Side-chain replacements in a minibinder against an Arachis globin

The target is a globin domain-containing protein from Arachis.

Target sequence: MSTLEARAFTEEQEALVVKSWNVMKKNSAELGFKFFLKIFEIAPSAQKLFSFLKDSKVPLEQNPKLKTHAVTVFVMTCESAVQLRKAGKVTVRESNLKKMGATHFRVGVVDAHYEVTKFALLETIKEAVPEMWSPAMKEAWSEAYDQLVGAIKSEMKPSA

Starting binder sequence: SRAREMLRLLIQAWRYYELLEAASAAYDRASSPEDRRRVDRYMERVDRALDRVFDRFFRLFRAQ

The predicted pose of the binder on its target:
Amino acid sequence: MSTLEARAFTEEQEALVVKSWNVMKKNSAELGFKFFLKIFEIAPSAQKLFSFLKDSKVPLEQNPKLKTHAVTVFVMTCESAVQLRKAGKVTVRESNLKKMGATHFRVGVVDAHYEVTKFALLETIKEAVPEMWSPAMKEAWSEAYDQLVGAIKSEMKPSA
Amino acid sequence: SRAREMLRLLIQAWRYYELLEAASAAYDRASSPEDRRRVDRYMERVDRALDRVFDRFFRLFRAQ
Repeated sequence: MSTLEARAFTEEQEALVVKSWNVMKKNSAELGFKFFLKIFEIAPSAQKLFSFLKDSKVPLEQNPKLKTHAVTVFVMTCESAVQLRKAGKVTVRESNLKKMGATHFRVGVVDAHYEVTKFALLETIKEAVPEMWSPAMKEAWSEAYDQLVGAIKSEMKPSA
Repeated sequence: SRAREMLRLLIQAWRYYELLEAASAAYDRASSPEDRRRVDRYMERVDRALDRVFDRFFRLFRAQ
């Protein structure tokens, strides 16, 4: 019998994510920066991850290193999520996705940044392509992001 | 293959961000300016490693 996710979400979700990403990537520099600003609005302490911000006297909007990080992380996240979905059926085990939910609760600050990042990503997409935004679009990107993070965490299992 | 390599690079970036998060916590806990400067220099090294990951990713991204 077909898997619960492959039947309904793979085809429609892939189309939604691929089409919206193709539109958004033309403006990836602007969107990436907005994405980072949303993260900093929700979690100002995230700025501490960037040594080049600690002594900076320029506004965030004028920091070229921040802009480079922002557009790169945004593109890496979105493109990797799209490529993982296009690689076929869900290749990340569904049990890993459910474990991630529970582990996410336990892992502390790193997982908190994951939730903030997910929210910021979805809000960025909503603002970037409002004409395409819908509950179905939100769910498609949410699932694509969750599967991407699941694949990342699966590969990052502590072995040492 | 291309998707696998992009995923691998993103995983590298996540590992570096985990190191930056741990370093940020160490910076906050540091009891002396010397220790804070040491942590800052470490974070700068991690940032340069991230730059190399970013460069590799964009070469794959643009080569599509």

Every structure and outcome here comes from a structure prediction model, and no binding was measured.

Problem: How does D28→N, in the binder's first helix, compare with the starting design?

Solution: It ranks lower and is dropped. D28 forms a salt bridge with target K48, and with N28 the model cannot place the binder reliably. Asparagine has a similar shape but no charge, which suggests that the charge pairing matters.

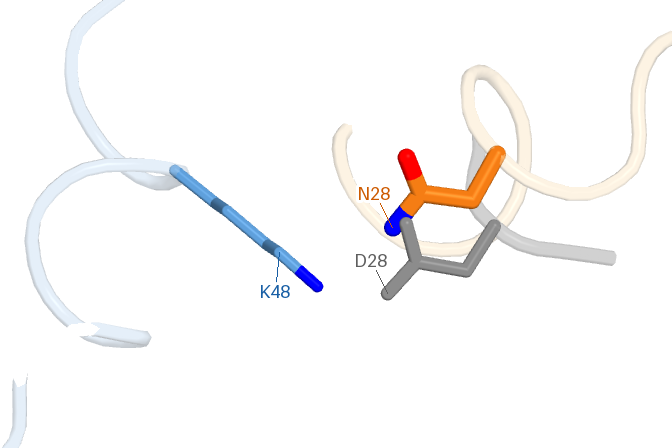
D28→N beside target K48, with the old side chain in gray, the new one in orange and the target in blue. The close-ups each come from a single predicted structure, whose polar contacts are dashed; only those that persist from model to model count as bonds in the text.

Problem: What does F57→S do in the second helix?

Solution: It ranks about level, so the starting design remains the current lead. F57 rests against target V75, M76 and E79, while the small serine reaches only M76. Binder F54 and F61 pick up contacts with target V73 and W21, respectively, which may compensate.

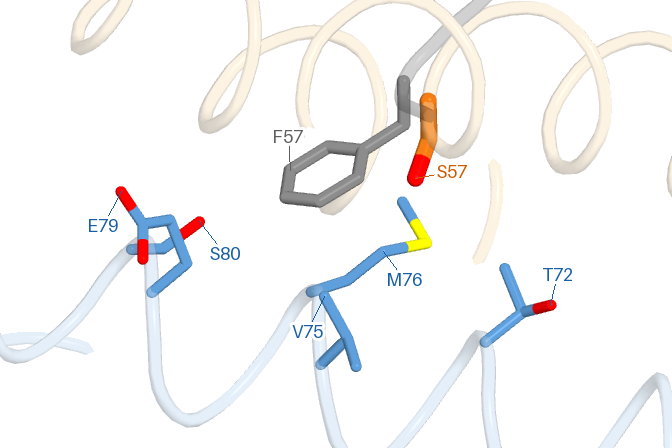
F57→S with target T72, V75, M76, E79 and S80.

Problem: How does F54→N, also in the second helix, fare?

Solution: Predicted binding is essentially unchanged, and the lead stands. The ring covers target H69, T72 and M76, whereas asparagine keeps only T72. Binder L50 now meets H69 and binder A13 meets M76, perhaps covering for the missing ring.

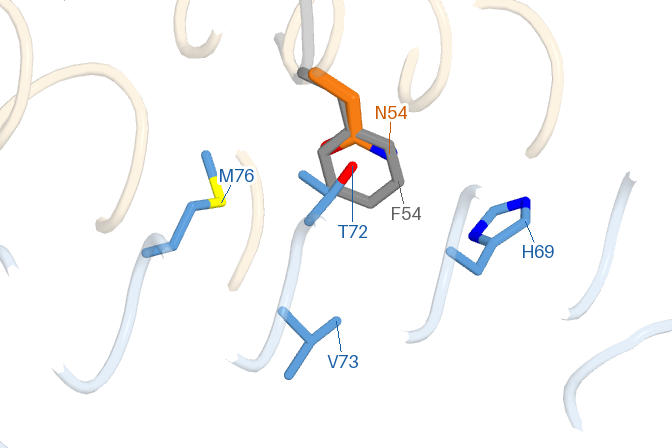
F54→N with target H69, T72, V73 and M76.

Problem: What follows from Y17→M in the first helix?

Solution: The variant scores below the current lead. Y17 lies against target F50 and V73 and hydrogen-bonds to target H69; with methionine, no dependable binding arrangement emerges. The site probably benefits from a rigid ring with a polar tip, and methionine offers neither.

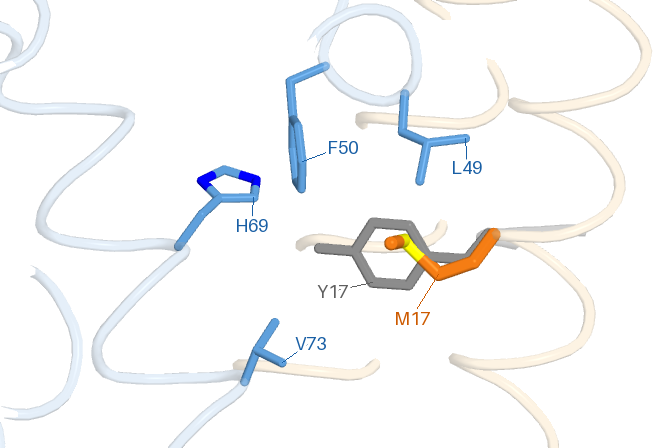
Y17→M with target L49, F50, H69 and V73.

Problem: Where does F58→L, in the second helix, rank?

Solution: It ranks far higher and becomes the current lead. F58 touches target T72 and V75, while leucine touches only T72. Binder F54 gains target V73, but hydrogen bonds from binder R15 and D47 disappear. The contacts do not explain so large a gain, though a non-aromatic side chain may let the helix settle better.

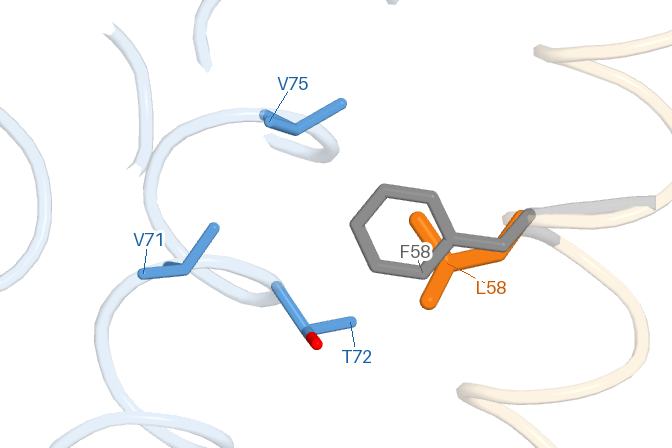
F58→L with target V71, T72 and V75.

Problem: What is the effect of D40→E in the second helix?

Solution: The ranking hardly moves, and the replacement is not kept. D40 only grazes target K54, and the longer glutamate lies against it. With the charge preserved, the extra reach seems to add little.

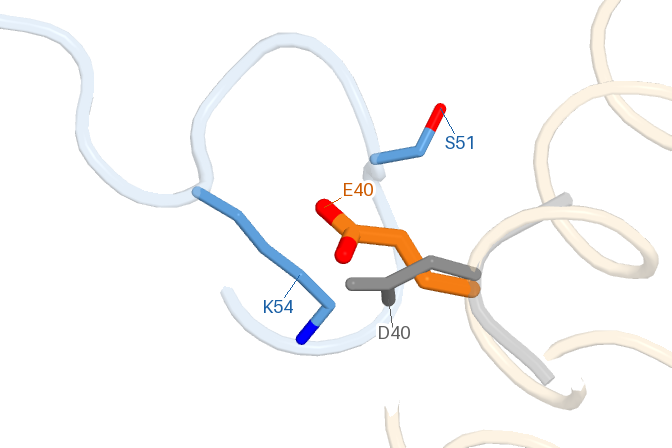
D40→E with target S51 and K54.

Problem: How does L58→M compare with the current lead?

Solution: It scores above it and takes over as lead. Methionine keeps leucine's contact with target T72 and also reaches V75, while binder E18 regains target M156. A long, flexible, nonpolar chain plausibly fits this patch better than either branched leucine or the original ring.

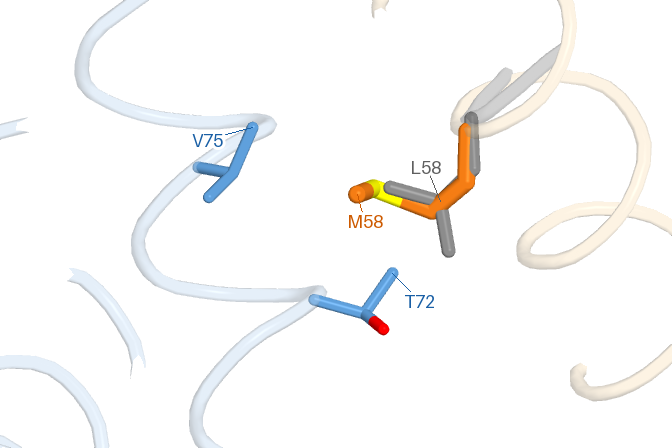
L58→M with target T72 and V75.

Problem: What happens with F54→M?

Solution: It ranks alongside the current lead, which stays. Methionine covers the same target residues as phenylalanine, H69, T72, V73 and M76, so aromaticity appears unnecessary here. Nearby, binder D47 trades its salt bridge with target K65 for hydrogen bonds to target S51.

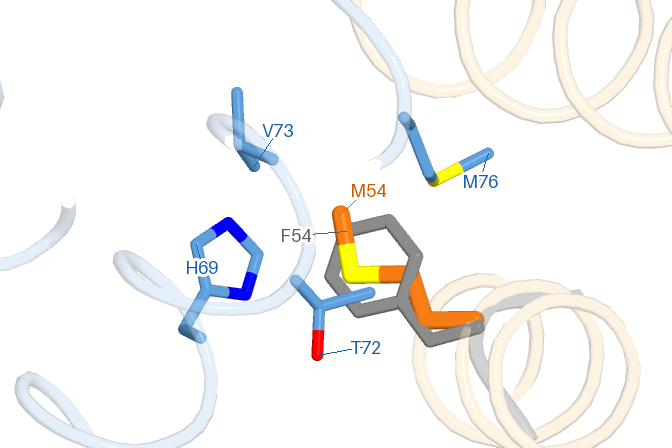
F54→M with target H69, T72, V73 and M76.

Problem: How does E21→N + F54→T, spanning both helices, fare?

Solution: Predicted binding is far weaker, and the pair is discarded. N21 still touches target L49 but lacks glutamate's hydrogen bond to target H113. T54 keeps target T72 and M76 but loses H69 and V73. The tolerance of position 54 for other replacements casts suspicion on N21, but neither change is tested alone, and β-branched threonine is also a poor helix former.

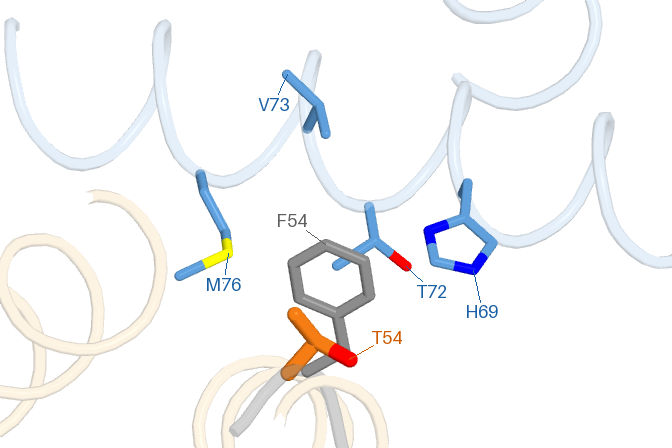
F54→T with target H69, T72, V73 and M76.

Problem: What does F57→K do?

Solution: It scores far below the current lead. F57 sits on target V75, M76 and E79, and the lysine variant yields no trustworthy complex. Since serine is tolerated, losing the ring is an unlikely explanation on its own. A long, charged side chain may be costly beside V75 and M76, even with acidic E79 nearby.

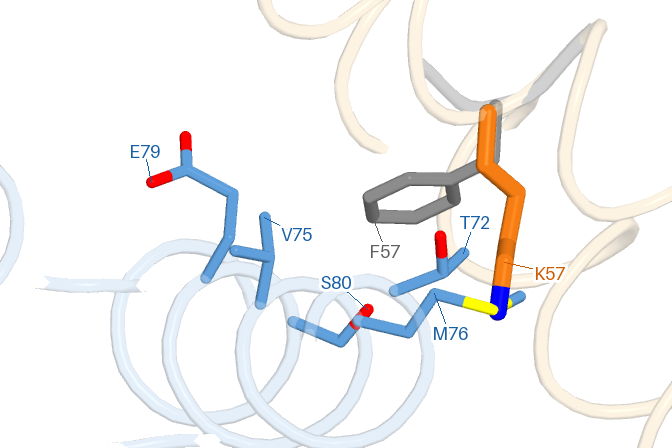
F57→K, laid onto the earlier design's pose, with target T72, V75, M76, E79 and S80.

Problem: How does L9→I, in the first helix, rank?

Solution: It comes out about even and is not carried forward. Both isomers merely brush target M76, so side-chain shape probably matters little at this marginal position.

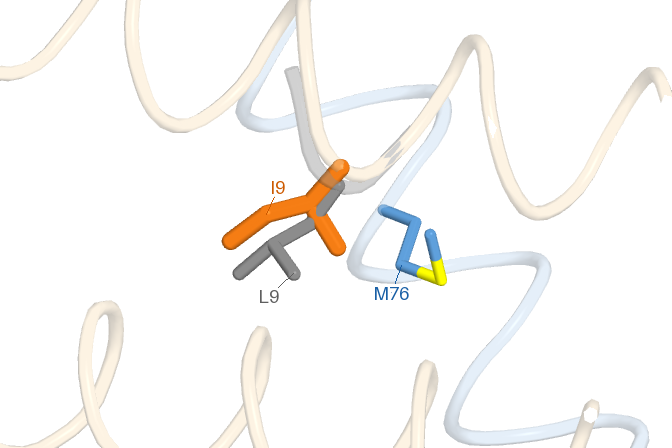
L9→I with target M76.

Problem: What comes of D51→Q in the second helix?

Solution: Predicted binding stays much the same, as does the lead. D51 pairs with target K65, whereas neutral glutamine makes no lasting contact. Binder D47 loses its bridge to K65 too, so this lysine seems a dispensable partner.

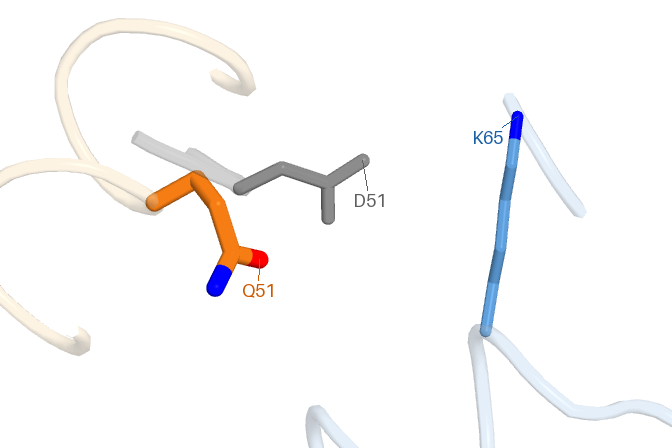
D51→Q with target K65.

Problem: How does L20→F, in the first helix, compare?

Solution: It is predicted to impair binding and is dropped. Leucine only skims target L49. Phenylalanine presses against it, but binder M43 loses L49 and binder W14 loses target V149. The ring may gain its contact by displacing other parts of the binder.

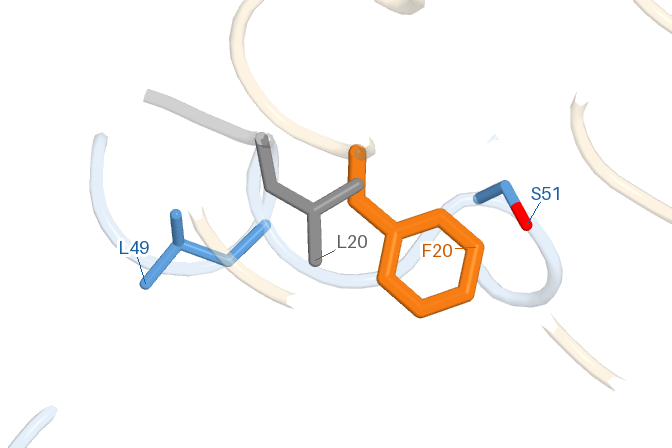
L20→F with target L49 and S51.

Problem: And L20→W?

Solution: It ranks far lower than the current lead. Where leucine makes a glancing contact, tryptophan lies against target L49 and S51 and hydrogen-bonds to the backbone of target K48 and L49. However, binder M43 and W14 suffer the same losses as with phenylalanine, and the bridge from binder D28 to K48 breaks. The penalty grows with ring size, suggesting crowding.

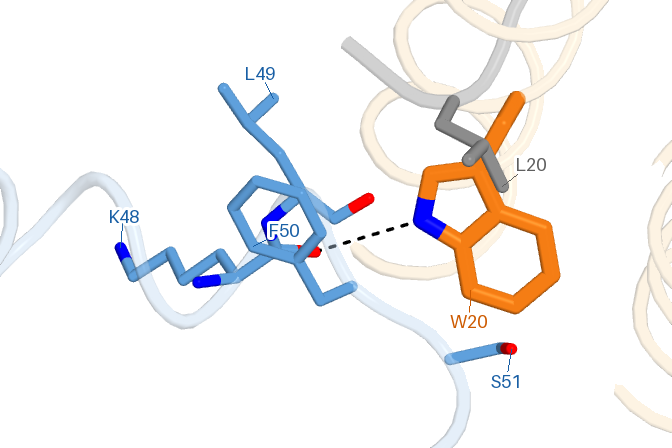
L20→W with target K48, L49, F50 and S51.

Problem: What is the result of D47→E + F61→Y in the second helix?

Solution: The variant roughly ties with the current lead and is not kept. D47 contacts target F52 and K65, while E47 instead touches target F50 and hydrogen-bonds to target S51. Y61 keeps phenylalanine's contacts with target V75 and E79 but loses target W21. The gains and losses may cancel.

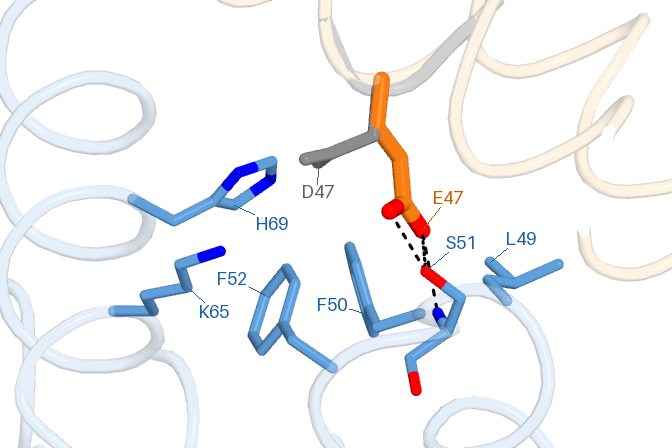
D47→E with target L49, F50, S51, F52, K65 and H69.

Problem: Where does L7→I + F61→Y, one replacement in each helix, rank?

Solution: It is predicted to improve binding and becomes the current lead. L7 is only loosely near target L84 and L148, whereas I7 nestles against target S80, L84, A87 and V90. Binder A3 and M6 gain contacts nearby. Y61 touches target W21, V75 and E79, just as F61 does. The added packing points toward isoleucine, but no variant separates the two replacements.

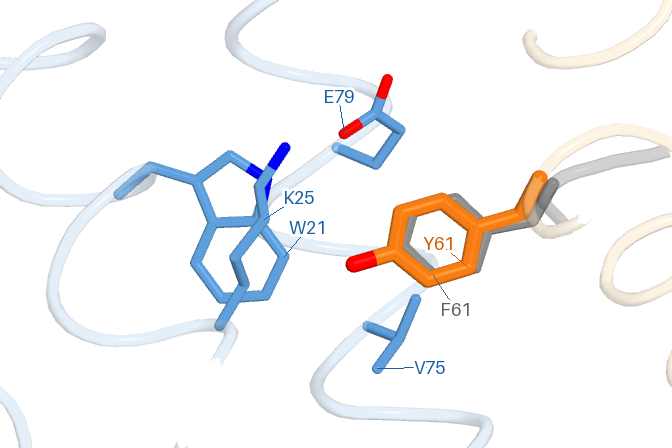
F61→Y with target W21, K25, V75 and E79.

Problem: How does R8→L + W14→V, both in the first helix, fare?

Solution: It scores on a par with the current lead, which is retained. R8 touches target V90, while leucine finds no stable partner. W14 spans target V110, V149, I152 and M156, and valine keeps only I152 and M156. The contacts do not explain why these losses cost so little.

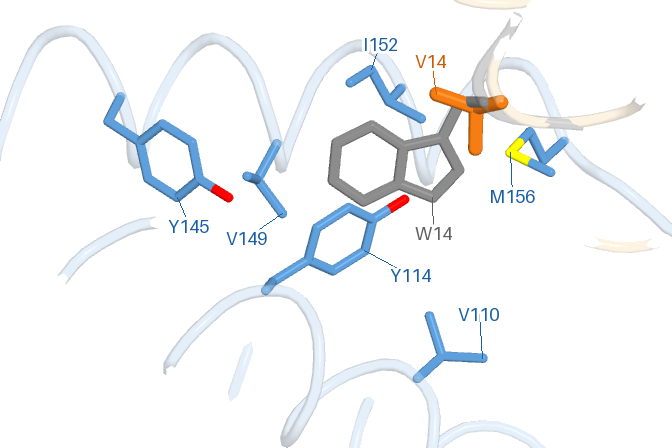
W14→V with target V110, Y114, Y145, V149, I152 and M156.

The best design overall carries L7→I + F58→M + F61→Y. It ranks far higher than the start, and its interface is predicted with confidence.

Final binder sequence: SRAREMIRLLIQAWRYYELLEAASAAYDRASSPEDRRRVDRYMERVDRALDRVFDRFMRLYRAQ

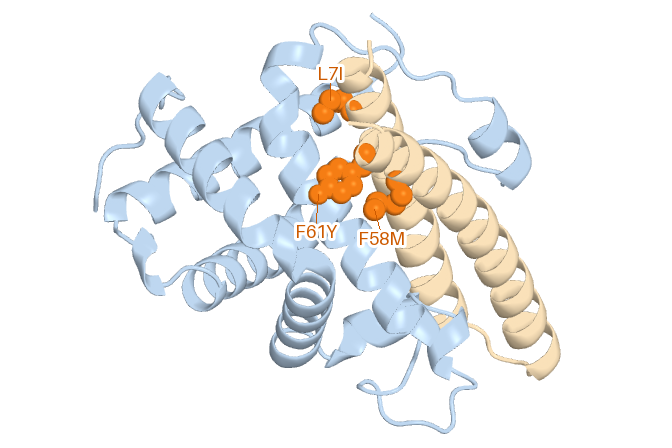
The final complex, with the target in pale blue, the binder in pale orange and side chains that differ from the start as orange spheres.

The predictions favor a largely nonpolar face with selected polar partners. In the binder's first helix, they favor tyrosine at 17 for target F50, V73 and H69, an acid at 28 for target K48 and, less certainly, glutamate at 21 for target H113. Binder L10, I11 and W14 cover the region around target I152, although valine at 14 is tolerated alongside leucine at 8. In the second helix, position 58 does best with flexible, nonpolar methionine against target T72 and V75. Isoleucine at 7 and tyrosine at 61 are favored as a pair.

Binder positions 9, 40 and 51 accept the replacements tried, 54 accepts methionine or asparagine, and 57 accepts serine. The predictions argue against aromatic bulk at 20, lysine at 57, methionine at 17, asparagine at 28, and asparagine at 21 combined with threonine at 54.